The target is a ribosomal protein eL8/eL30/eS12/Gadd45 domain-containing protein from Bacillota.

Target sequence: MREKALNLLGLMRKANALRIGEEETGAAVREHEAKLVLLASDASPNARKRASGYMYGSKAPLITVPFTKEEISEHVGKPGCSMAAVCDIGFADALMQRLCDISPQEYDEAAQIIQRRAQESKKRKDDVRQKNKSTGKRRTNA

Starting binder sequence: QSEARIAYYLRDELGEVDGEASPEERAEAEDMLEVLAPIFAYSDNDDAVYRLYREYRAYLRKLRRQ

Predicted structure:
Amino acid sequence: MREKALNLLGLMRKANALRIGEEETGAAVREHEAKLVLLASDASPNARKRASGYMYGSKAPLITVPFTKEEISEHVGKPGCSMAAVCDIGFADALMQRLCDISPQEYDEAAQIIQRRAQESKKRKDDVRQKNKSTGKRRTNA
Amino acid sequence: QSEARIAYYLRDELGEVDGEASPEERAEAEDMLEVLAPIFAYSDNDDAVYRLYREYRAYLRKLRRQ
Repeated sequence: MREKALNLLGLMRKANALRIGEEETGAAVREHEAKLVLLASDASPNARKRASGYMYGSKAPLITVPFTKEEISEHVGKPGCSMAAVCDIGFADALMQRLCDISPQEYDEAAQIIQRRAQESKKRKDDVRQKNKSTGKRRTNA
Repeated sequence: QSEARIAYYLRDELGEVDGEASPEERAEAEDMLEVLAPIFAYSDNDDAVYRLYREYRAYLRKLRRQ
């Protein structure tokens, strides 16, 4: 359970979908790239307060993962991982599902928000695919 | 659109690994694709999808060369 969630953070890093650290996390939120913001379980009170400040006006959930800075660092290959931003809704949904397997009561609310947004993303992609099929069948003139 | 094609192409390439990889390696590759496929389906970050596609494809091609 835990290892699957930790390995997913590593995949996010390889896909360039995980921005790590206070500066990068704040930037991702301001740029509207952050879909989910994570805090390590042993993040300091000051780090938690700073992350909360970044989230003002943002629709992205802020959660604490059940992993220490060290556990995260070992899987993403970067030291000092007190916070990070997940910058892809598909990855965010996959992570929340695994966190719910570990602690459903703690993560259910955030998981539902993220799942809804992932479904909206898929629906938009499905609508584009349906339009392309319809356009090819209907006519050739403007 | 491209995301649906990516999953299709990766499944096709995975089929080509069958004769070159051990059963354990094949099973690991299949497990990895099962993790990736829903990410591709729901993703809203094309750069992340493309990077992940390239990483997994490179992995499969190494298995074929064994």

Everything said here about structures and binding comes from computational prediction, not measurement.

## Mutant 1

What happens when the binder takes two replacements, alanine 41 to valine and aspartate 44 to glutamate?

Prediction: Computed binding goes down, and the starting sequence remains the working design. Originally, Ala41's backbone hydrogen-bonds to the target's Lys125, while the loop residue Asp44 forms a salt bridge with target Lys35 and hydrogen bonds with Asp88 and Ile89. The mutant cannot be placed reliably. Glutamate's extra length may upset that network, but valine could also be responsible.

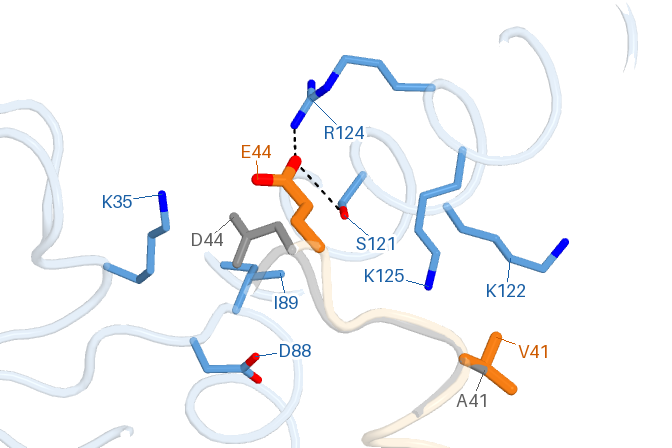
Alanine 41 to valine and aspartate 44 to glutamate, with old side chains gray, new ones orange and target residues, including Lys35, Asp88 and Lys125, blue. Only one of the repeated predictions is pictured each time, with dashes for its possible hydrogen bonds; only those that persist from model to model count as bonds in the text.

## Mutant 2

How does the binder respond to changing alanine 48 to asparagine?

Prediction: This replacement is expected to hurt badly and is dropped. Ala48, in helix 3, only grazes the target's Ala15 and Ala17, yet the mutant's position becomes uncertain. Perhaps the longer, polar amide fits poorly there.

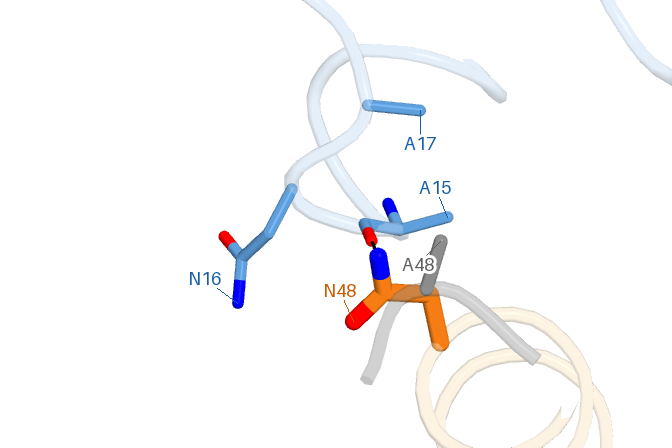
Alanine 48 to asparagine, near target Ala15, Asn16 and Ala17.

## Mutant 3

What comes of changing leucine 52 to methionine and glutamate 55 to isoleucine in helix 3?

Prediction: Predicted binding is stronger, and this becomes the working design. Met52 keeps leucine's contacts with the target's Ala15 and Phe91 and also reaches Leu11. Ile55 rests against target Lys14, whereas glutamate had no lasting partner. Both plausibly extend the hydrophobic interface, since even lysine has a nonpolar stem.

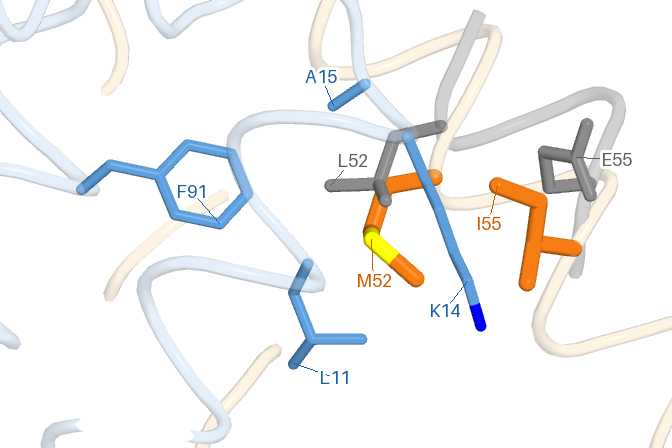
Leucine 52 to methionine and glutamate 55 to isoleucine, with target Leu11, Lys14, Ala15 and Phe91.

## Mutant 4

How does the binder fare with tyrosine 42 to tryptophan and asparagine 45 to lysine?

Prediction: The pair is predicted to destabilize the complex greatly and is discarded. Tyr42, in helix 2, lies against the target's Ala118, Gln119 and Lys122, and the loop residue Asn45 hydrogen-bonds to target Cys87 and Asp88. No dependable arrangement emerges for the mutant. Either larger side chain might crowd its site.

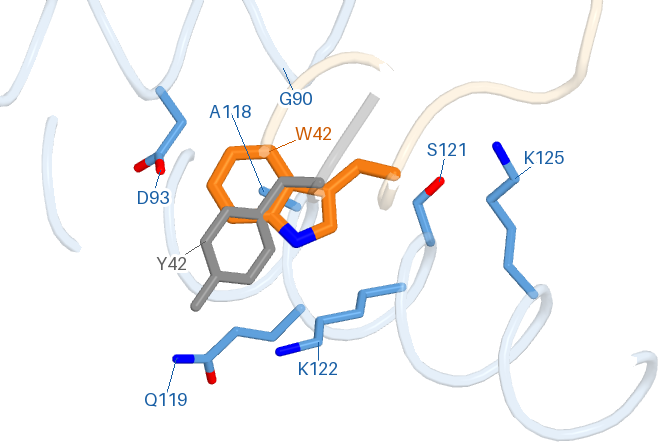
Tyrosine 42 to tryptophan, with target Ala118, Gln119 and Lys122.

## Mutant 5

What follows from glutamate 3 to arginine together with isoleucine 39 to leucine?

Prediction: Computed binding goes down sharply, so the working design stays. In helix 1, Glu3 only brushed the target's Lys122, while Arg3 brings a positive charge near target Lys125. In helix 2, Ile39 touched the target's Gly90, Phe91 and Ala94, and Leu39 retains only Phe91. Several hydrogen bonds disappear, despite new contacts elsewhere. Charge repulsion may contribute, though neither replacement is isolated.

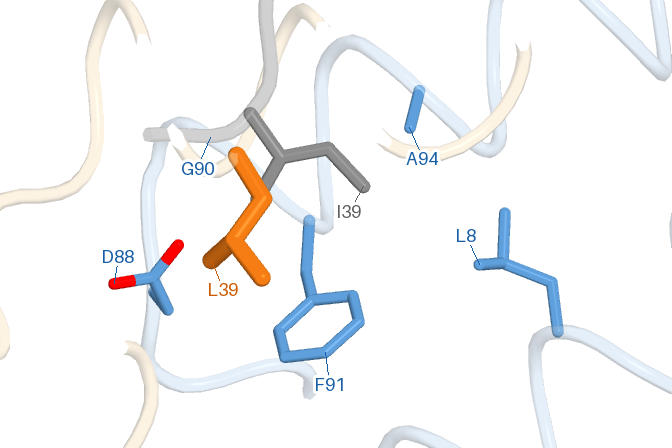
Isoleucine 39 to leucine, with target Gly90, Phe91 and Ala94.

## Mutant 6

What is the effect of isoleucine 39 to histidine plus isoleucine 55 to serine?

Prediction: Predicted binding is much weaker, and both are set aside. The isoleucines covered the target's Gly90, Phe91, Ala94 and Lys14, and the mutant finds no convincing placement. More polar side chains probably suit these surfaces poorly.

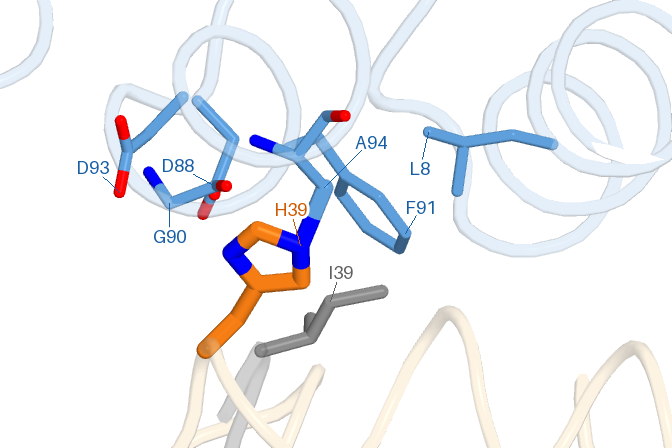
Isoleucine 39 to histidine, near target Gly90, Phe91 and Ala94.

## Mutant 7

What does changing proline 38 to histidine in helix 2 do?

Prediction: It is expected to help and joins the working design. Proline made no consistent contact, whereas His38 hydrogen-bonds to the target's Asp93 and leans against Ala94. Binder residues Asp31, Met32 and Val35 also engage target Lys4, Leu11 and Leu8, respectively, although a few other contacts lapse. Removing proline may let the helix settle along the target.

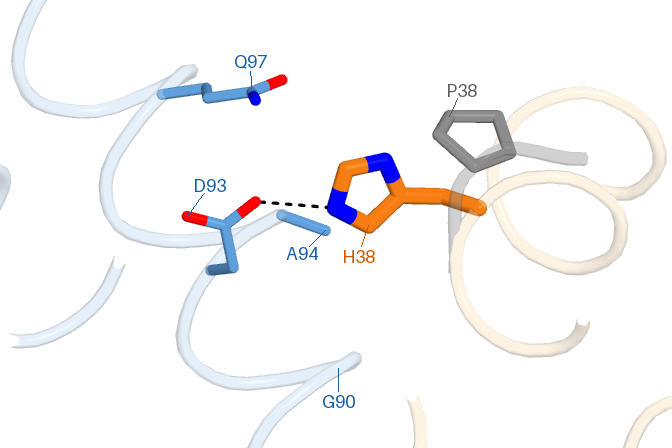
Proline 38 to histidine, with target Gly90, Asp93, Ala94 and Gln97.

## Mutant 8

Where do phenylalanine 40 to methionine and arginine 54 to aspartate leave the binder?

Prediction: Predicted binding is essentially unchanged, and neither is kept. Position 40, in helix 2, hydrogen-bonds to the target's Lys125 through its backbone, which methionine does too. Position 54, in helix 3, stays out of the interface.

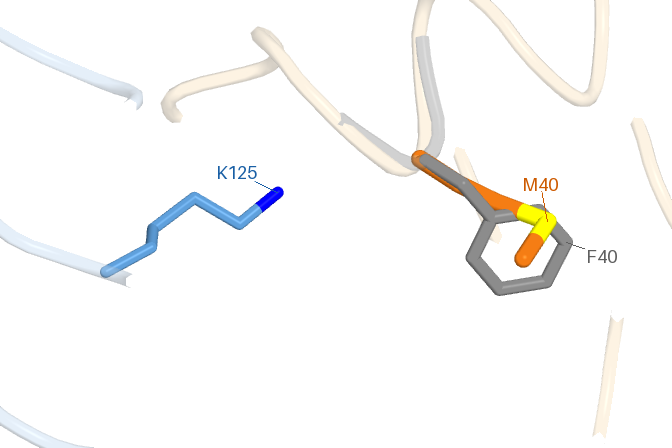
Phenylalanine 40 to methionine, beside target Lys125.

## Mutant 9

What results from tyrosine 8 to glutamine combined with isoleucine 39 to leucine?

Prediction: Computed binding goes up, and both enter the working design. Position 8, in helix 1, has no regular target contact either way, and Leu39 meets the target's Gly90 and Phe91 as isoleucine did. The binder's His38 gains target Gly90 and Ala48 gains Asp88, while Met52 loses Phe91. A subtle repositioning may explain the gain, but it cannot be assigned to either replacement. Leucine is evidently acceptable in this setting, unlike in mutant 5.

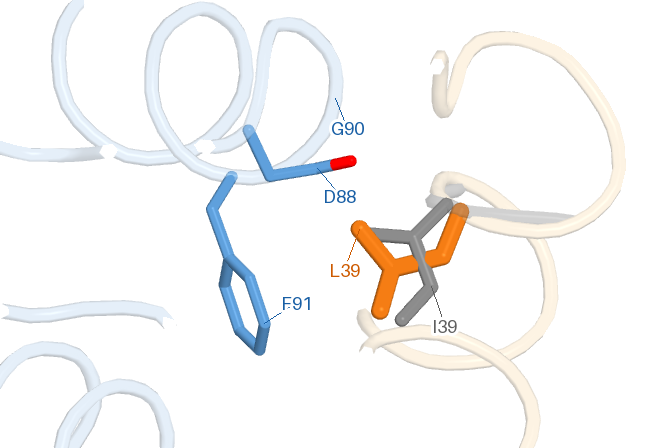
Isoleucine 39 to leucine, with target Asp88, Gly90 and Phe91.

## Mutant 10

What about changing phenylalanine 40 to glutamate?

Prediction: Predicted binding is reduced, so phenylalanine stays. The backbone hydrogen bond to the target's Lys125 survives, so contacts do not explain the loss. Since methionine was tolerated, a hydrophobic side chain here may support the binder's own fold.

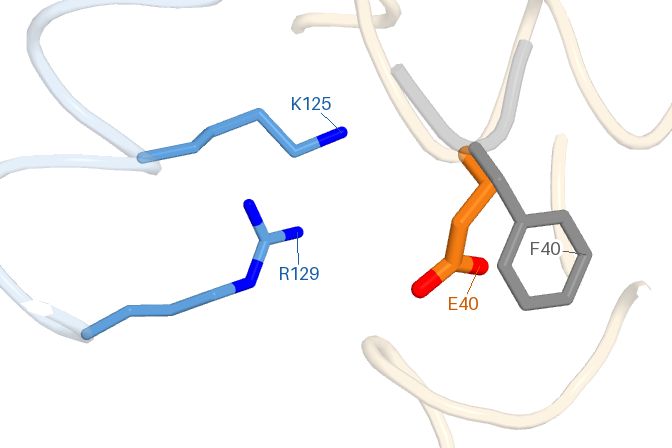
Phenylalanine 40 to glutamate, near target Lys125 and Arg129.

## Mutant 11

How do alanine 41 to glutamate and tyrosine 42 to phenylalanine affect the complex?

Prediction: Together they are predicted to destabilize it and are rejected. Ala41 scarcely reached the target's Lys122 and Lys125, while Glu41 presses against Lys122. Phe42 keeps the ring contacts with target Ala118 and Lys122 but lacks the hydroxyl that bonded to Gln119. This mutant alone cannot show which change matters.

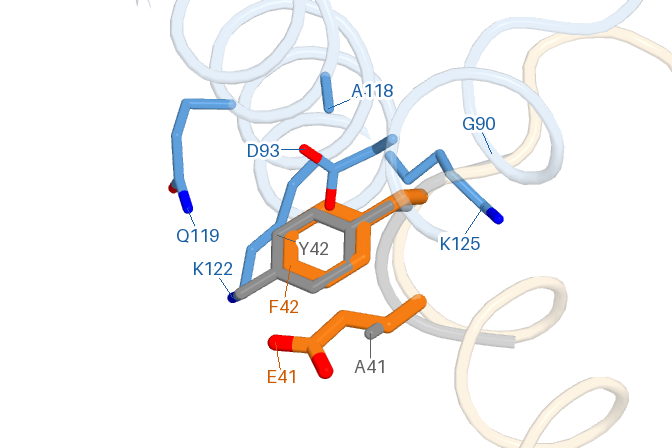
Alanine 41 to glutamate and tyrosine 42 to phenylalanine, with target Ala118, Gln119, Lys122 and Lys125.

## Mutant 12

What if aspartate 18 to arginine accompanies alanine 41 to glutamate?

Prediction: Computed binding goes down, and the working design stands. Loop position 18 has no steady partner before or after. Glu41 again contacts the target's Lys122, now adding a backbone hydrogen bond to Lys125. These gains do not explain the decline, though the shared glutamate is a suspect.

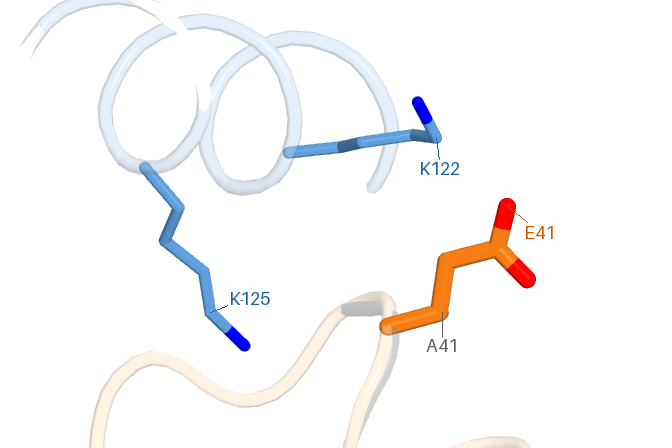
Alanine 41 to glutamate, with target Lys122 and Lys125.

## Mutant 13

How does tyrosine 42 to phenylalanine perform alongside arginine 65 to alanine?

Prediction: The combination is expected to hurt and is not retained. Phe42 again gives up the hydrogen bond to the target's Gln119. Position 65, at the end of helix 3, makes no sustained target contact with either side chain, so any effect there is probably indirect.

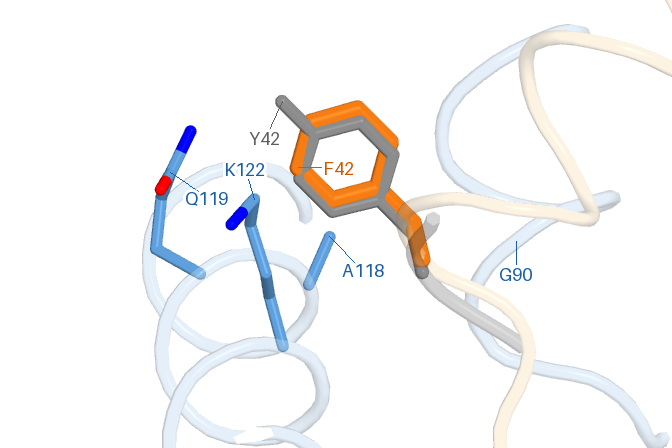
Tyrosine 42 to phenylalanine, near target Ala118, Gln119 and Lys122.

## Mutant 14

What is the outcome of tyrosine 42 to aspartate with serine 43 to histidine?

Prediction: Predicted binding is far weaker, and both are abandoned. Tyr42 supplied an aromatic ring, and the loop residue Ser43 hydrogen-bonded to the target's Asp88 and, through its backbone, to Ser121 and Lys125. The mutant's placement is unreliable. Aspartate cannot reproduce the ring's packing, and histidine may be too bulky for serine's place.

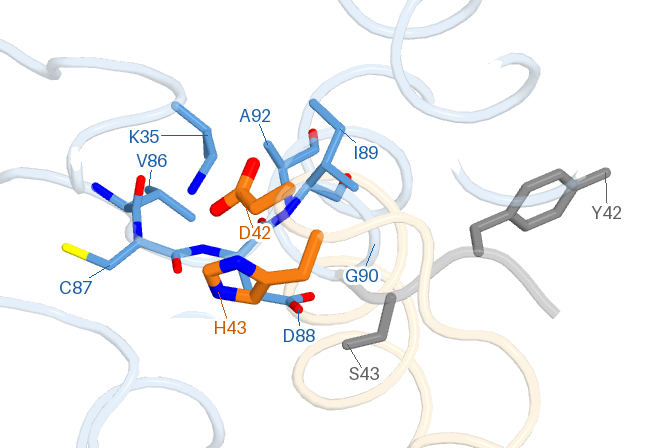
Tyrosine 42 to aspartate and serine 43 to histidine, overlaid on the working design's pose, with target Lys35, Asp88, Ile89 and Gly90.

## Mutant 15

What does tyrosine 42 to phenylalanine do by itself?

Prediction: Predicted binding is about the same, and tyrosine stays. The ring still meets the target's Ala118 and Lys122, so the lost hydrogen bond to Gln119 appears dispensable. This points toward the accompanying replacements as causes of the declines in mutants 11 and 13.

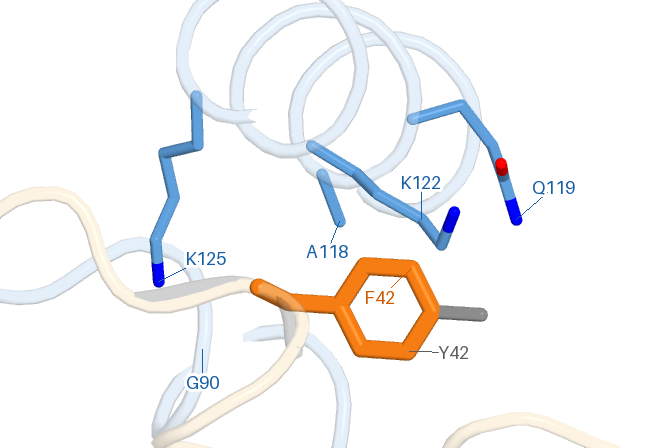
Tyrosine 42 to phenylalanine, with target Ala118, Gln119, Lys122 and Lys125.

## Mutant 16

And what does alanine 41 to glutamate do by itself?

Prediction: Computed binding goes down, so alanine remains. Where alanine made only glancing contact, Glu41 forms a salt bridge with the target's Lys122, yet every mutant carrying it fares worse. The contacts offer no explanation, but an exposed salt bridge may not repay the cost of accommodating a larger, charged side chain.

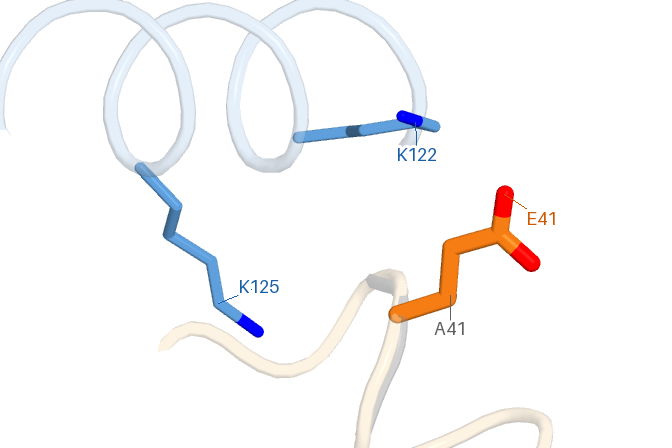
Alanine 41 to glutamate, beside target Lys122 and Lys125.

## Mutant 17

What happens at the binder's N-terminus with glutamine 1 to methionine and glutamate 3 to aspartate?

Prediction: Predicted binding is effectively unchanged, and neither is adopted. Neither original residue held the target steadily. Met1 merely skims target Lys122, and Asp3 preserves the negative charge without finding a partner.

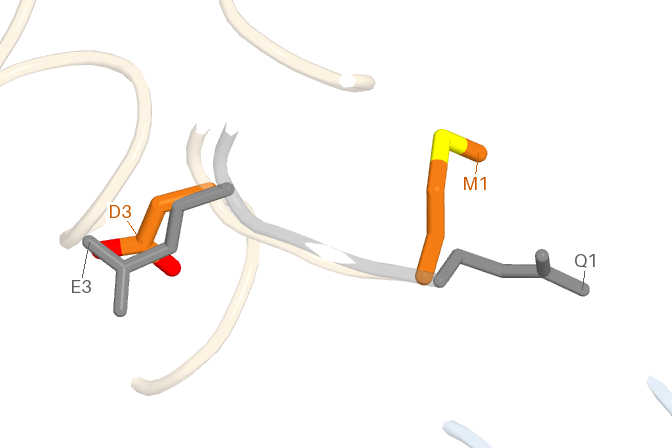
Glutamine 1 to methionine and glutamate 3 to aspartate, with no target residue close enough to draw.

## Mutant 18

What comes of pairing tyrosine 42 to phenylalanine with alanine 48 to threonine?

Prediction: Computed binding holds roughly steady, leaving the working design as it is. Phe42 behaves as before. Thr48 keeps alanine's contact with the target's Asp88 and adds Phe91, but the binder's Asn45 loses its hold on Asp88. The gain and loss may cancel.

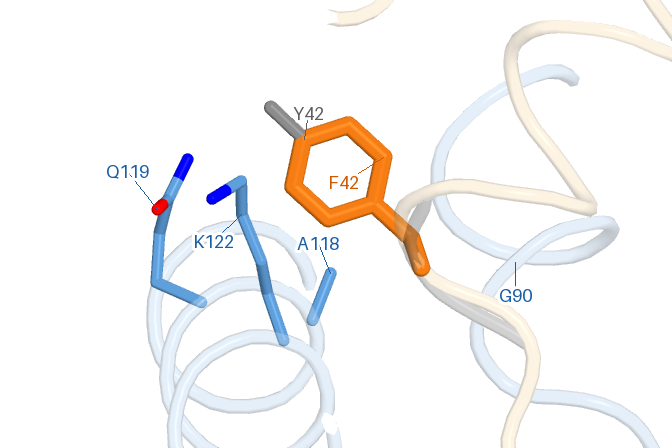
Tyrosine 42 to phenylalanine, with target Gly90, Ala118, Gln119 and Lys122.

## Mutant 19

How does changing aspartate 47 to arginine affect the binder?

Prediction: It is expected to hurt and is left out. Asp47, early in helix 3, lightly touches the target's Asn16, and Arg47 has no lasting contact. So slight a loss explains little, but aspartate may stabilize the start of the helix, where negative charge is generally favorable.

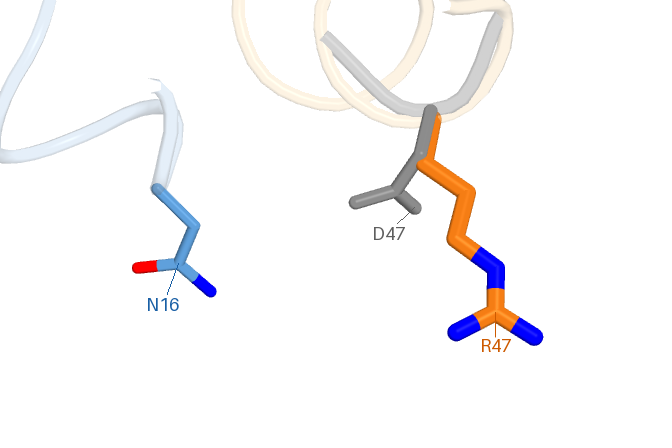
Aspartate 47 to arginine, near target Asn16.

## The resulting design

The best design overall is mutant 9, with a confidently modelled interface and far stronger predicted binding than the start. It carries tyrosine 8 to glutamine, proline 38 to histidine, isoleucine 39 to leucine, leucine 52 to methionine and glutamate 55 to isoleucine.

Final binder sequence: QSEARIAQYLRDELGEVDGEASPEERAEAEDMLEVLAHLFAYSDNDDAVYRMYRIYRAYLRKLRRQ

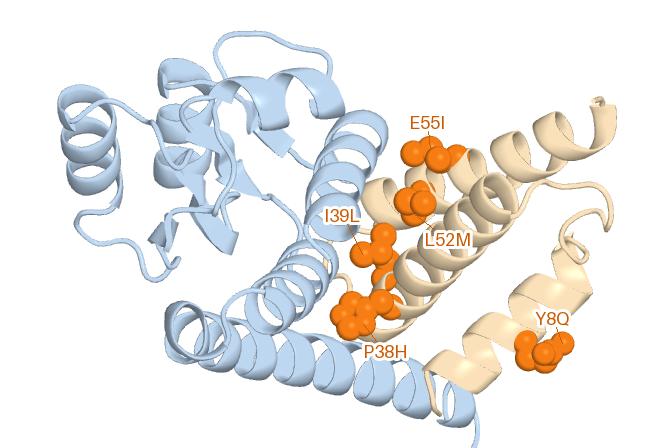
The whole final complex, with the target pale blue, the binder pale orange and side chains that differ from the start as orange spheres.

## What this target wants

The predictions favor hydrophobic side chains at binder positions 32, 35, 39, 52 and 55, covering the target's Leu8, Leu11, Lys14, Ala15, Gly90 and Phe91. Beside these, the binder's His38 bonds to target Asp93, Asp31 pairs with target Lys4, and Arg51 lies against target Ala15 and Asn16. Binder position 42 suits a tyrosine or phenylalanine ring against target Ala118 and Lys122. The binder's compact, polar Ser43, Asp44 and Asn45 anchor its loop around target Asp88, with Asp44 reaching Lys35.

Within the binder, the predictions also favor a hydrophobic residue at 40, alanine at 41, aspartate at 47 and alanine or threonine at 48. They argue against glutamate at 40 or 41, arginine at 47 and asparagine at 48. With less certainty, because these replacements come only in pairs, they discourage larger loop residues at 43 to 45, polar residues at 39 and 55, tryptophan or aspartate at 42, arginine at 3 and alanine at 65.